The target is a bacterial phospholipase D.

Target sequence: MARERLSGERPPQRNVPLRLIRNHDHYLEVIERGIRSAKVSVWIATANLKDVHVEAPVGTRARARGRYVSLFEELGEAAQRGVEVRILHGGPPSRVLAARLRAPGRRKAGDEVVELRRCVRVHLKMIAIDGSQLYLGSANFTGAGLGAKAEGRRNFEAGVLTTDDLLLDEMQEEFDAIWSGSRCAGCKLRSECPKPIDLLTRR

Starting minibinder sequence: MKRISIAKLRRLLREAKVKRVFIVITKDDRGRPIKAIAVEIEDKEGRTFYIIAEDKASAKRLEKFLKEEGLL

Folding the sequences together gives this model.
């Protein structure tokens, strides 16, 4: 029988499968093969949040013609199909994205579409897809960060992809602690916080 | 009702029993109705606890864990 560990003890180090990705790999692995394939959930934590324009989906006539589309619009469409989309962000959305969020349109207003919550202390760069794939790295949710810009304009970025259950649990637990407002009670920045999350949620 | 890491849930289940796995209709933190997977657990002192997955990502992860343990 394995000895039980007390709460708060650190487990031993362990080996986990990781794939290093760099630069344009972010576009291919996180956007094309990740977000666009989501069936259950997309949880995004980012310090900077911008409206990301991406090539039309692979295998479409629009892609062959070089058309670009808003990834945020695609996330909205996924949410309408029942994909849970959550975005935690540190800084305010870019002006372009903020305008898109306020624009009247065909999409119905509602918390079930794409939900955004802001905590100024978020400096994570994390994307969890379907509760089964985790990106952790340097790339914010921006066109330059995710490699969605031309080669000469992309940021230099690095990150890892993993399907490890324990890493997913830990990072989704941290995301949820912020998302739920559990971190707000002891927050020393509350007086400077535009909209404390714990005022948005039920206790 | 607490979110528990899979590592902690695995350790808990070595010394406790899953009594039921079922679906509940509950509310999210904005008051909207949602479907959630609930797990009823009895510890070795006979006390009953519930673990509820209140979002789709957590539900997916809990479902995967339960299947791996032969509980689904």

Every structure and binding outcome described here comes from prediction, and none has been measured.

## Step 1: position 68

The substitution E68->S leaves predicted binding about the same, so the starting design remains the incumbent, the best design so far. E68, on the binder's second helix, lies near the like-charged target D165, whereas serine makes no lasting contact. Removing that apparent repulsion gains nothing, which suggests it costs little.

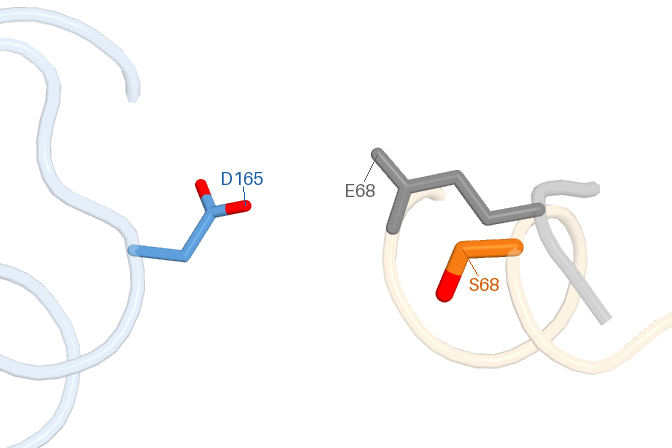
E68->S beside target D165, with the old side chain in gray, the new one in orange and target residues in blue. Throughout, dashed lines are the polar contacts of just the one model drawn; the description keeps to bonds found in a majority of the models.

## Step 2: positions 15, 27, 29 and 57

With E15->H/K27->H/D29->N/A57->T, the design is predicted to bind far worse and cannot be placed reliably on the target. In the incumbent, binder E15 and K27 have no steady partners. Binder loop residue D29 forms a salt bridge with target R117, while A57, on the second helix, rests against target W43. Losing the charge or crowding the tryptophan with a branched threonine could each do harm, but their effects cannot be separated.

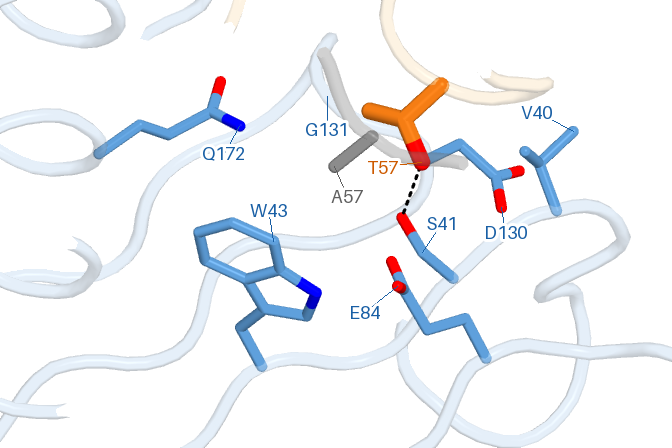
A57->T among target residues including W43, E84 and Q172.

## Step 3: positions 3, 15, 32 and 64

R3->F/E15->F/R32->Q/K64->F is predicted to bind far worse, with no convincing complex. Binder R3 ordinarily lies against target D176, and binder R32 and K64 form salt bridges with target E115 and D165, respectively. The variant strips positive charge from beside these acids and may leave phenylalanines exposed, though no single substitution can be blamed.

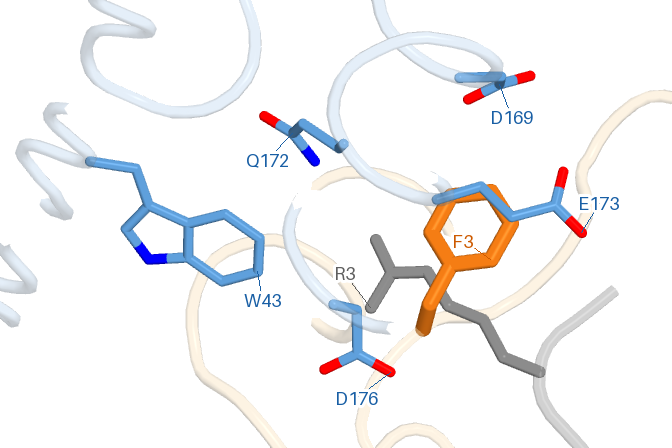
R3->F, laid onto the incumbent's pose, near target W43, E173 and D176.

## Step 4: position 5

S5->N makes no appreciable difference to predicted binding and is not kept. The serine, in the loop before the binder's first helix, only grazes target D169 and E173. The longer asparagine reaches E173 and hydrogen-bonds to it, but such a bond may do little more than replace one made with water.

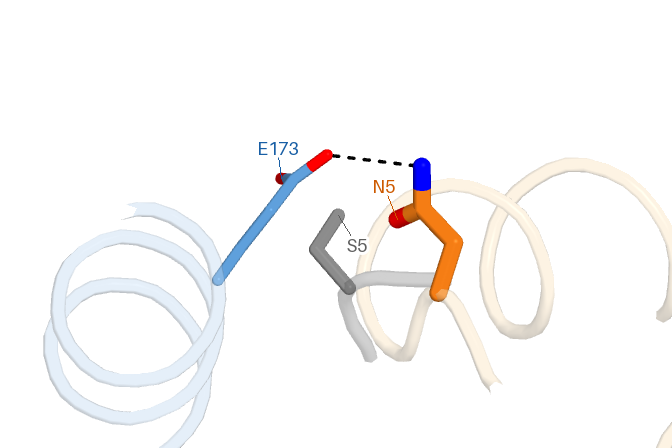
S5->N and target E173, with the old binder laid onto the new pose.

## Step 5: position 55

The design carrying D55->S is predicted to bind better and becomes the incumbent. This binder loop aspartate touches target W43 and R86, but it also holds a negative charge near target E84 and D176. Serine keeps the tryptophan contact without the charge, so relief of repulsion is the likely benefit. Elsewhere, binder A7 settles against target D169, E170 and E173, while binder K60 eases away from target V40.

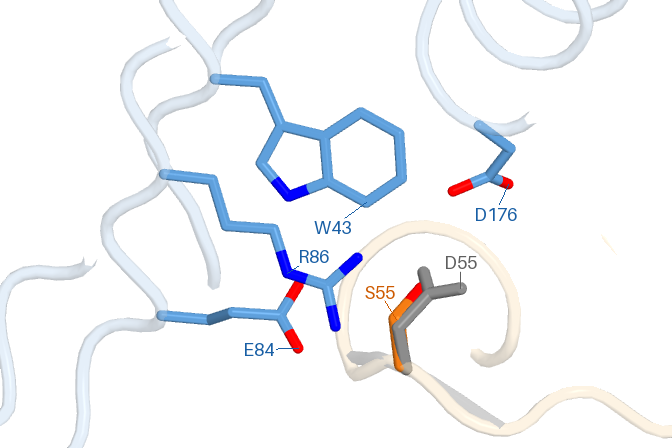
D55->S with target W43, E84, R86 and D176.

## Step 6: position 6

After I6->A, the binder is predicted to bind far worse. I6, on its first helix, leans against target D169, and with alanine there is no dependable bound arrangement. The isoleucine's bulk probably matters, either in covering the target or in holding the helix against the binder's own core.

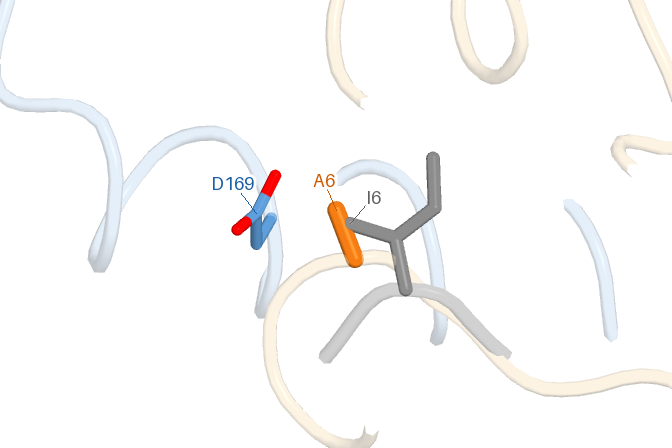
I6->A next to target D169.

## Step 7: position 60

K60->P gives a design predicted to bind far worse, with no well-defined placement. The binder's lysine only brushes target V40 and D130, so lost contacts hardly explain this. The backbone is the likelier cause: position 60 lies within the second helix, where proline cannot donate the usual helical hydrogen bond and may displace its neighbors.

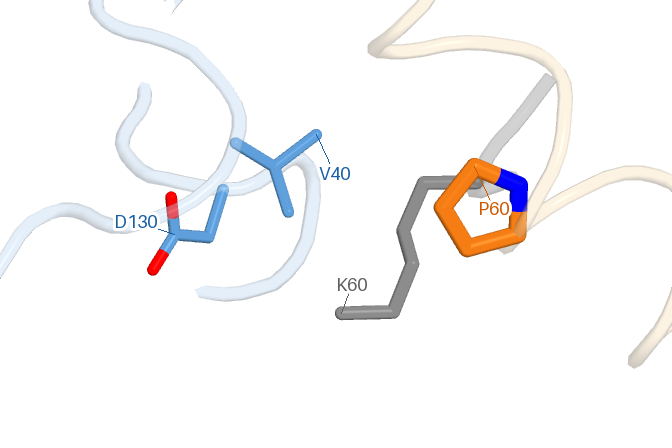
K60->P near target V40 and D130.

## Step 8: position 61

The charge reversal R61->E is predicted to bind far worse. From the binder's second helix, R61 forms salt bridges with target D165 and D169, hydrogen-bonds to the backbone of target G131 and D165, and lies along target L168 and Q172. Glutamate cannot donate those bonds and would face acidic side chains, which plausibly explains why the variant finds no reliable fit.

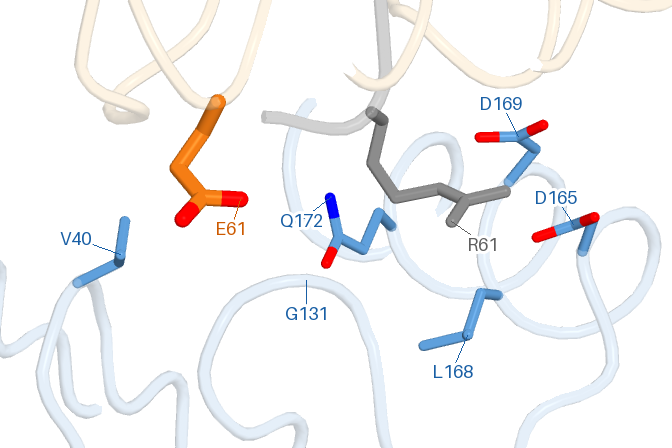
R61->E, laid onto the incumbent's pose, with target G131, D165, L168 and D169.

## Step 9: positions 8, 30, 55 and 56

Together, K8->R/R30->I/S55->Y/K56->N yield a binder predicted to bind far worse, its position on the target uncertain. Binder K8 has no steady contact to lose, but R30 pairs with target E115, S55 sits against target W43, and K56 hydrogen-bonds to the backbone of target G82. A tyrosine too large for the space and an asparagine too short to reach are both candidate causes.

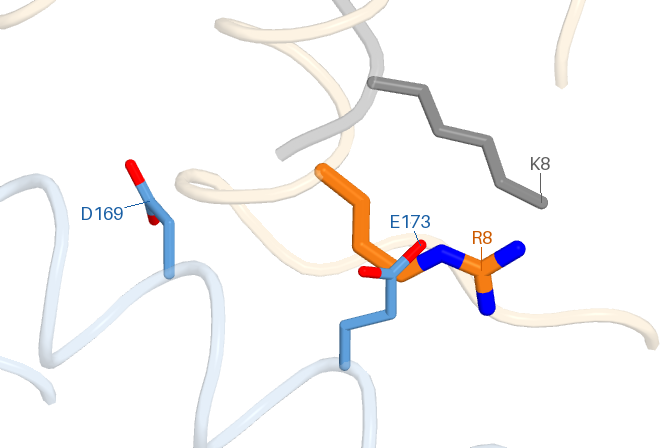
K8->R, laid onto the incumbent's pose, near target D169 and E173.

## Step 10: positions 5, 57, 58 and 61

S5->N/A57->K/S58->Y/R61->Y is predicted to bind far worse, and no trustworthy complex emerges. The asparagine was tolerated alone on the starting design, so suspicion falls on the binder's second helix. There, large side chains replace A57 beside target W43 and S58 near target Q172, and tyrosine cannot reproduce the salt bridges of binder R61. Crowding and lost charge may both contribute.

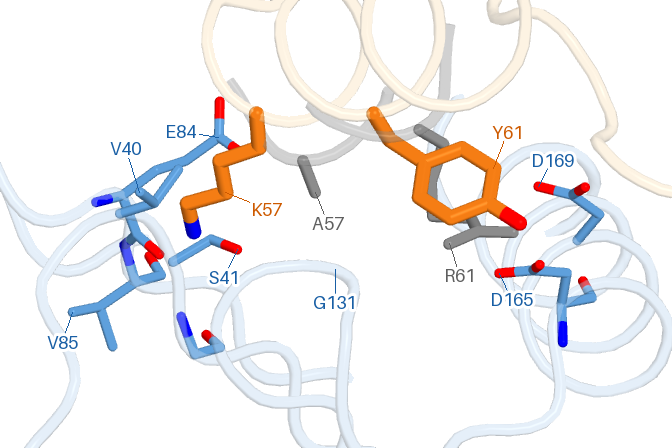
R61->Y and A57->K, laid onto the incumbent's pose, among target V40, E84, G131, D165 and D169.

## Step 11: position 11

With R11->Y, the design is predicted to bind far worse and loses its defined placement. In the incumbent, R11 extends from the binder's first helix to form salt bridges with target E170 and E173. A neutral aromatic ring cannot replace these, which suggests that this helix depends on complementing the target's negative charge.

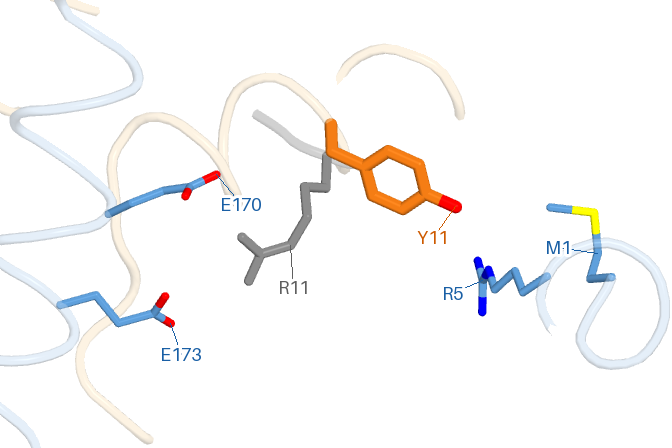
R11->Y, laid onto the incumbent's pose, with target R5, E170 and E173.

## Step 12: position 56

The K56->R variant is predicted to bind far worse, with no reliable docking. Binder K56 begins the second helix, lying against target E84, bonding to it through the main chain, and hydrogen-bonding to the backbone of target G82. Arginine preserves the charge, so the difficulty is probably geometric: its broad guanidinium may not fit where lysine's compact amine does.

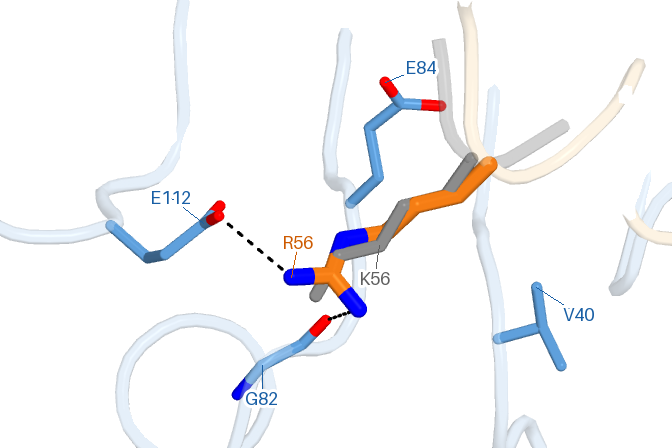
K56->R with target V40, G82, E84 and E112.

## Step 13: position 60

With K60->V, the design is predicted to bind better, and it takes over as the incumbent. Where the binder's lysine only skims target V40 and D130, valine nestles against target G131. A compact nonpolar group seems to suit this patch. The result also supports the idea that proline's trouble here comes from the backbone, since the charge is dispensable.

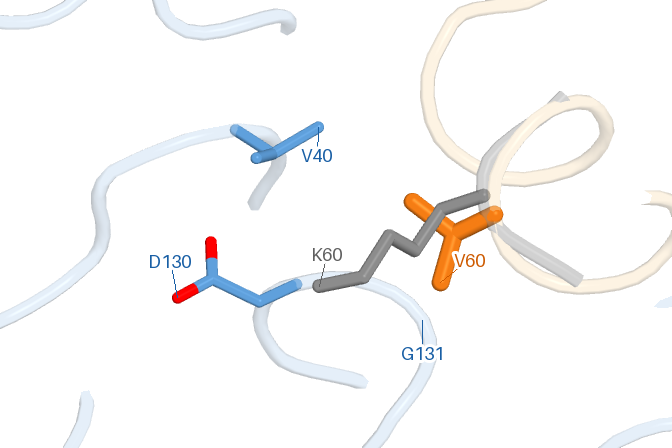
K60->V beside target V40, D130 and G131.

## Step 14: positions 32, 55, 57 and 64

The combination R32->H/S55->V/A57->Q/K64->V is predicted to bind far worse and has no clear binding mode. In this incumbent, binder R32 makes only glancing contact with target G110 and D111. More likely causes are the added bulk at binder positions 55 and 57, both against target W43, and the loss of binder K64's salt bridge with target D165. None of these is isolated here.

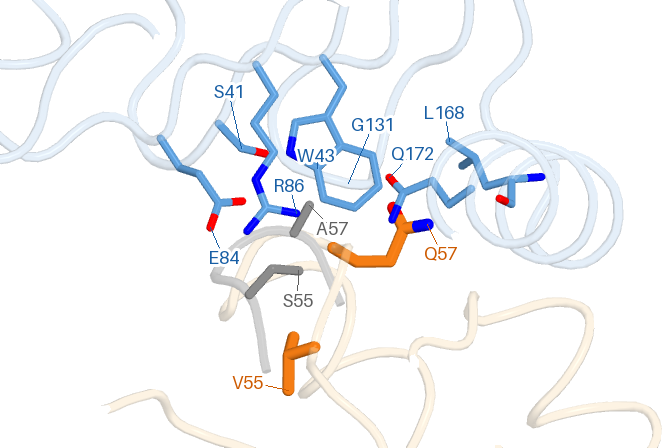
A57->Q and S55->V, laid onto the incumbent's pose, near target W43, E84, R86 and Q172.

## Step 15: positions 2, 30, 49 and 58

K2->E/R30->Q/F49->Y/S58->D is predicted to bind better, and the whole set passes into the incumbent. Binder loop residue R30 pairs with target E115 but also approaches the like-charged target R117; glutamine instead hydrogen-bonds to the backbone of target L200. Binder D58 turns a marginal contact with target Q172 into a hydrogen bond, although it brings negative charge near target D176.

Binder Y49, on the third strand, just grazes target A2, and binder E2, like the lysine before it, has no steady partner. Elsewhere, binder K8 and R11 engage target E4, while binder R3 comes near the like-charged target R203. The gain belongs to the combination, since no substitution here is tried alone.

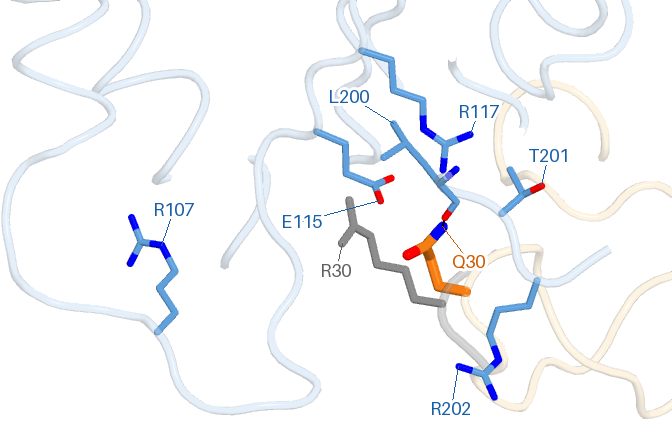
R30->Q among target residues including E115, R117 and L200.

## Step 16: position 47

R47->E produces a design predicted to bind worse, so the incumbent stays. R47, on the binder's third strand, has only a faint contact with target A2, and glutamate has no steady one. The larger change is indirect, as binder K8 and R11 lose their salt bridges with target E4. The added negative charge may make this region less welcoming to that glutamate.

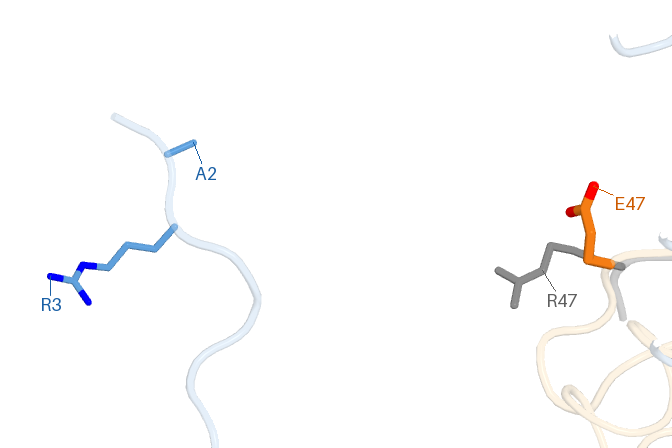
R47->E near target A2 and R3.

## Step 17: position 56

After K56->Y, the design is predicted to bind far worse, and its placement becomes unreliable. A rigid, uncharged ring is unlikely to reproduce the way the binder's lysine runs along target E84 and reaches the backbone of target G82. Taken with the arginine result, this points to a need for lysine's particular shape and terminal amine.

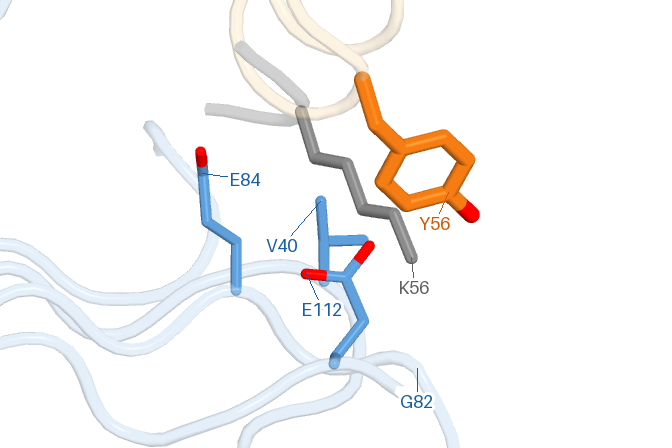
K56->Y with target V40, G82, E84 and E112.

## Step 18: position 43

D43->E is predicted to bind worse and is set aside. Neither side chain at this position on the binder's second strand holds a target contact. Even so, binder K8 loses its hold on target E4, and binder K27 loses a backbone hydrogen bond to target R203. The contacts do not explain how an extra methylene causes this.

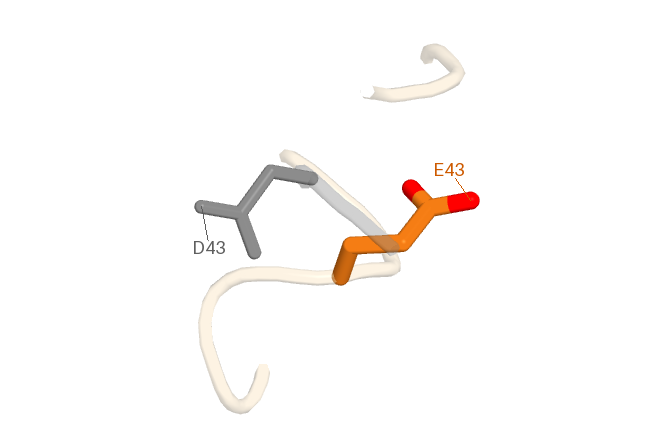
D43->E, with the old binder laid onto the new pose and no target residue close enough to draw.

## The resulting design

The best design overall comes from step 15 and carries K2->E/R30->Q/F49->Y/D55->S/S58->D/K60->V. It is predicted to bind far better than the starting design, and its interface is modelled with confidence.

Final sequence: MERISIAKLRRLLREAKVKRVFIVITKDDQGRPIKAIAVEIEDKEGRTYYIIAESKADAVRLEKFLKEEGLL

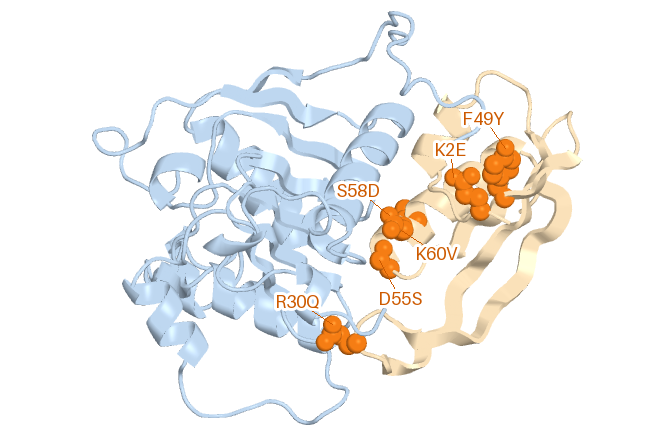
The whole final complex, with the target in pale blue, the binder in pale orange and side chains that differ from the start as orange spheres.

## What this target wants

The predictions favor positive side chains facing the target's acidic helix from D165 to E173. Binder R61 and R11 are the clearest cases, each sensitive to a single substitution, and binder R10 and K64 add further salt bridges. Alongside them, binder position 6 favors isoleucine's hydrophobic bulk over alanine.

Around target W43, G82 and E84, fit appears to matter as much as charge. The favored binder has a small neutral serine at 55 and lysine specifically at 56. It retains alanine at 57, although larger residues there were tried only in combinations. Farther along the helix, a compact valine at 60 suits target V40 and G131.

Near the target's C-terminus, the favored binder loop keeps D29 paired with target R117 and has neutral glutamine at 30, though neither was tested alone. The predictions argue against an acid at binder position 55 or 61, proline within the second helix, and probably extra bulk against target W43. They also favor keeping binder D43 and R47, whose replacement weakens modelled binding even though they make little or no contact with the target.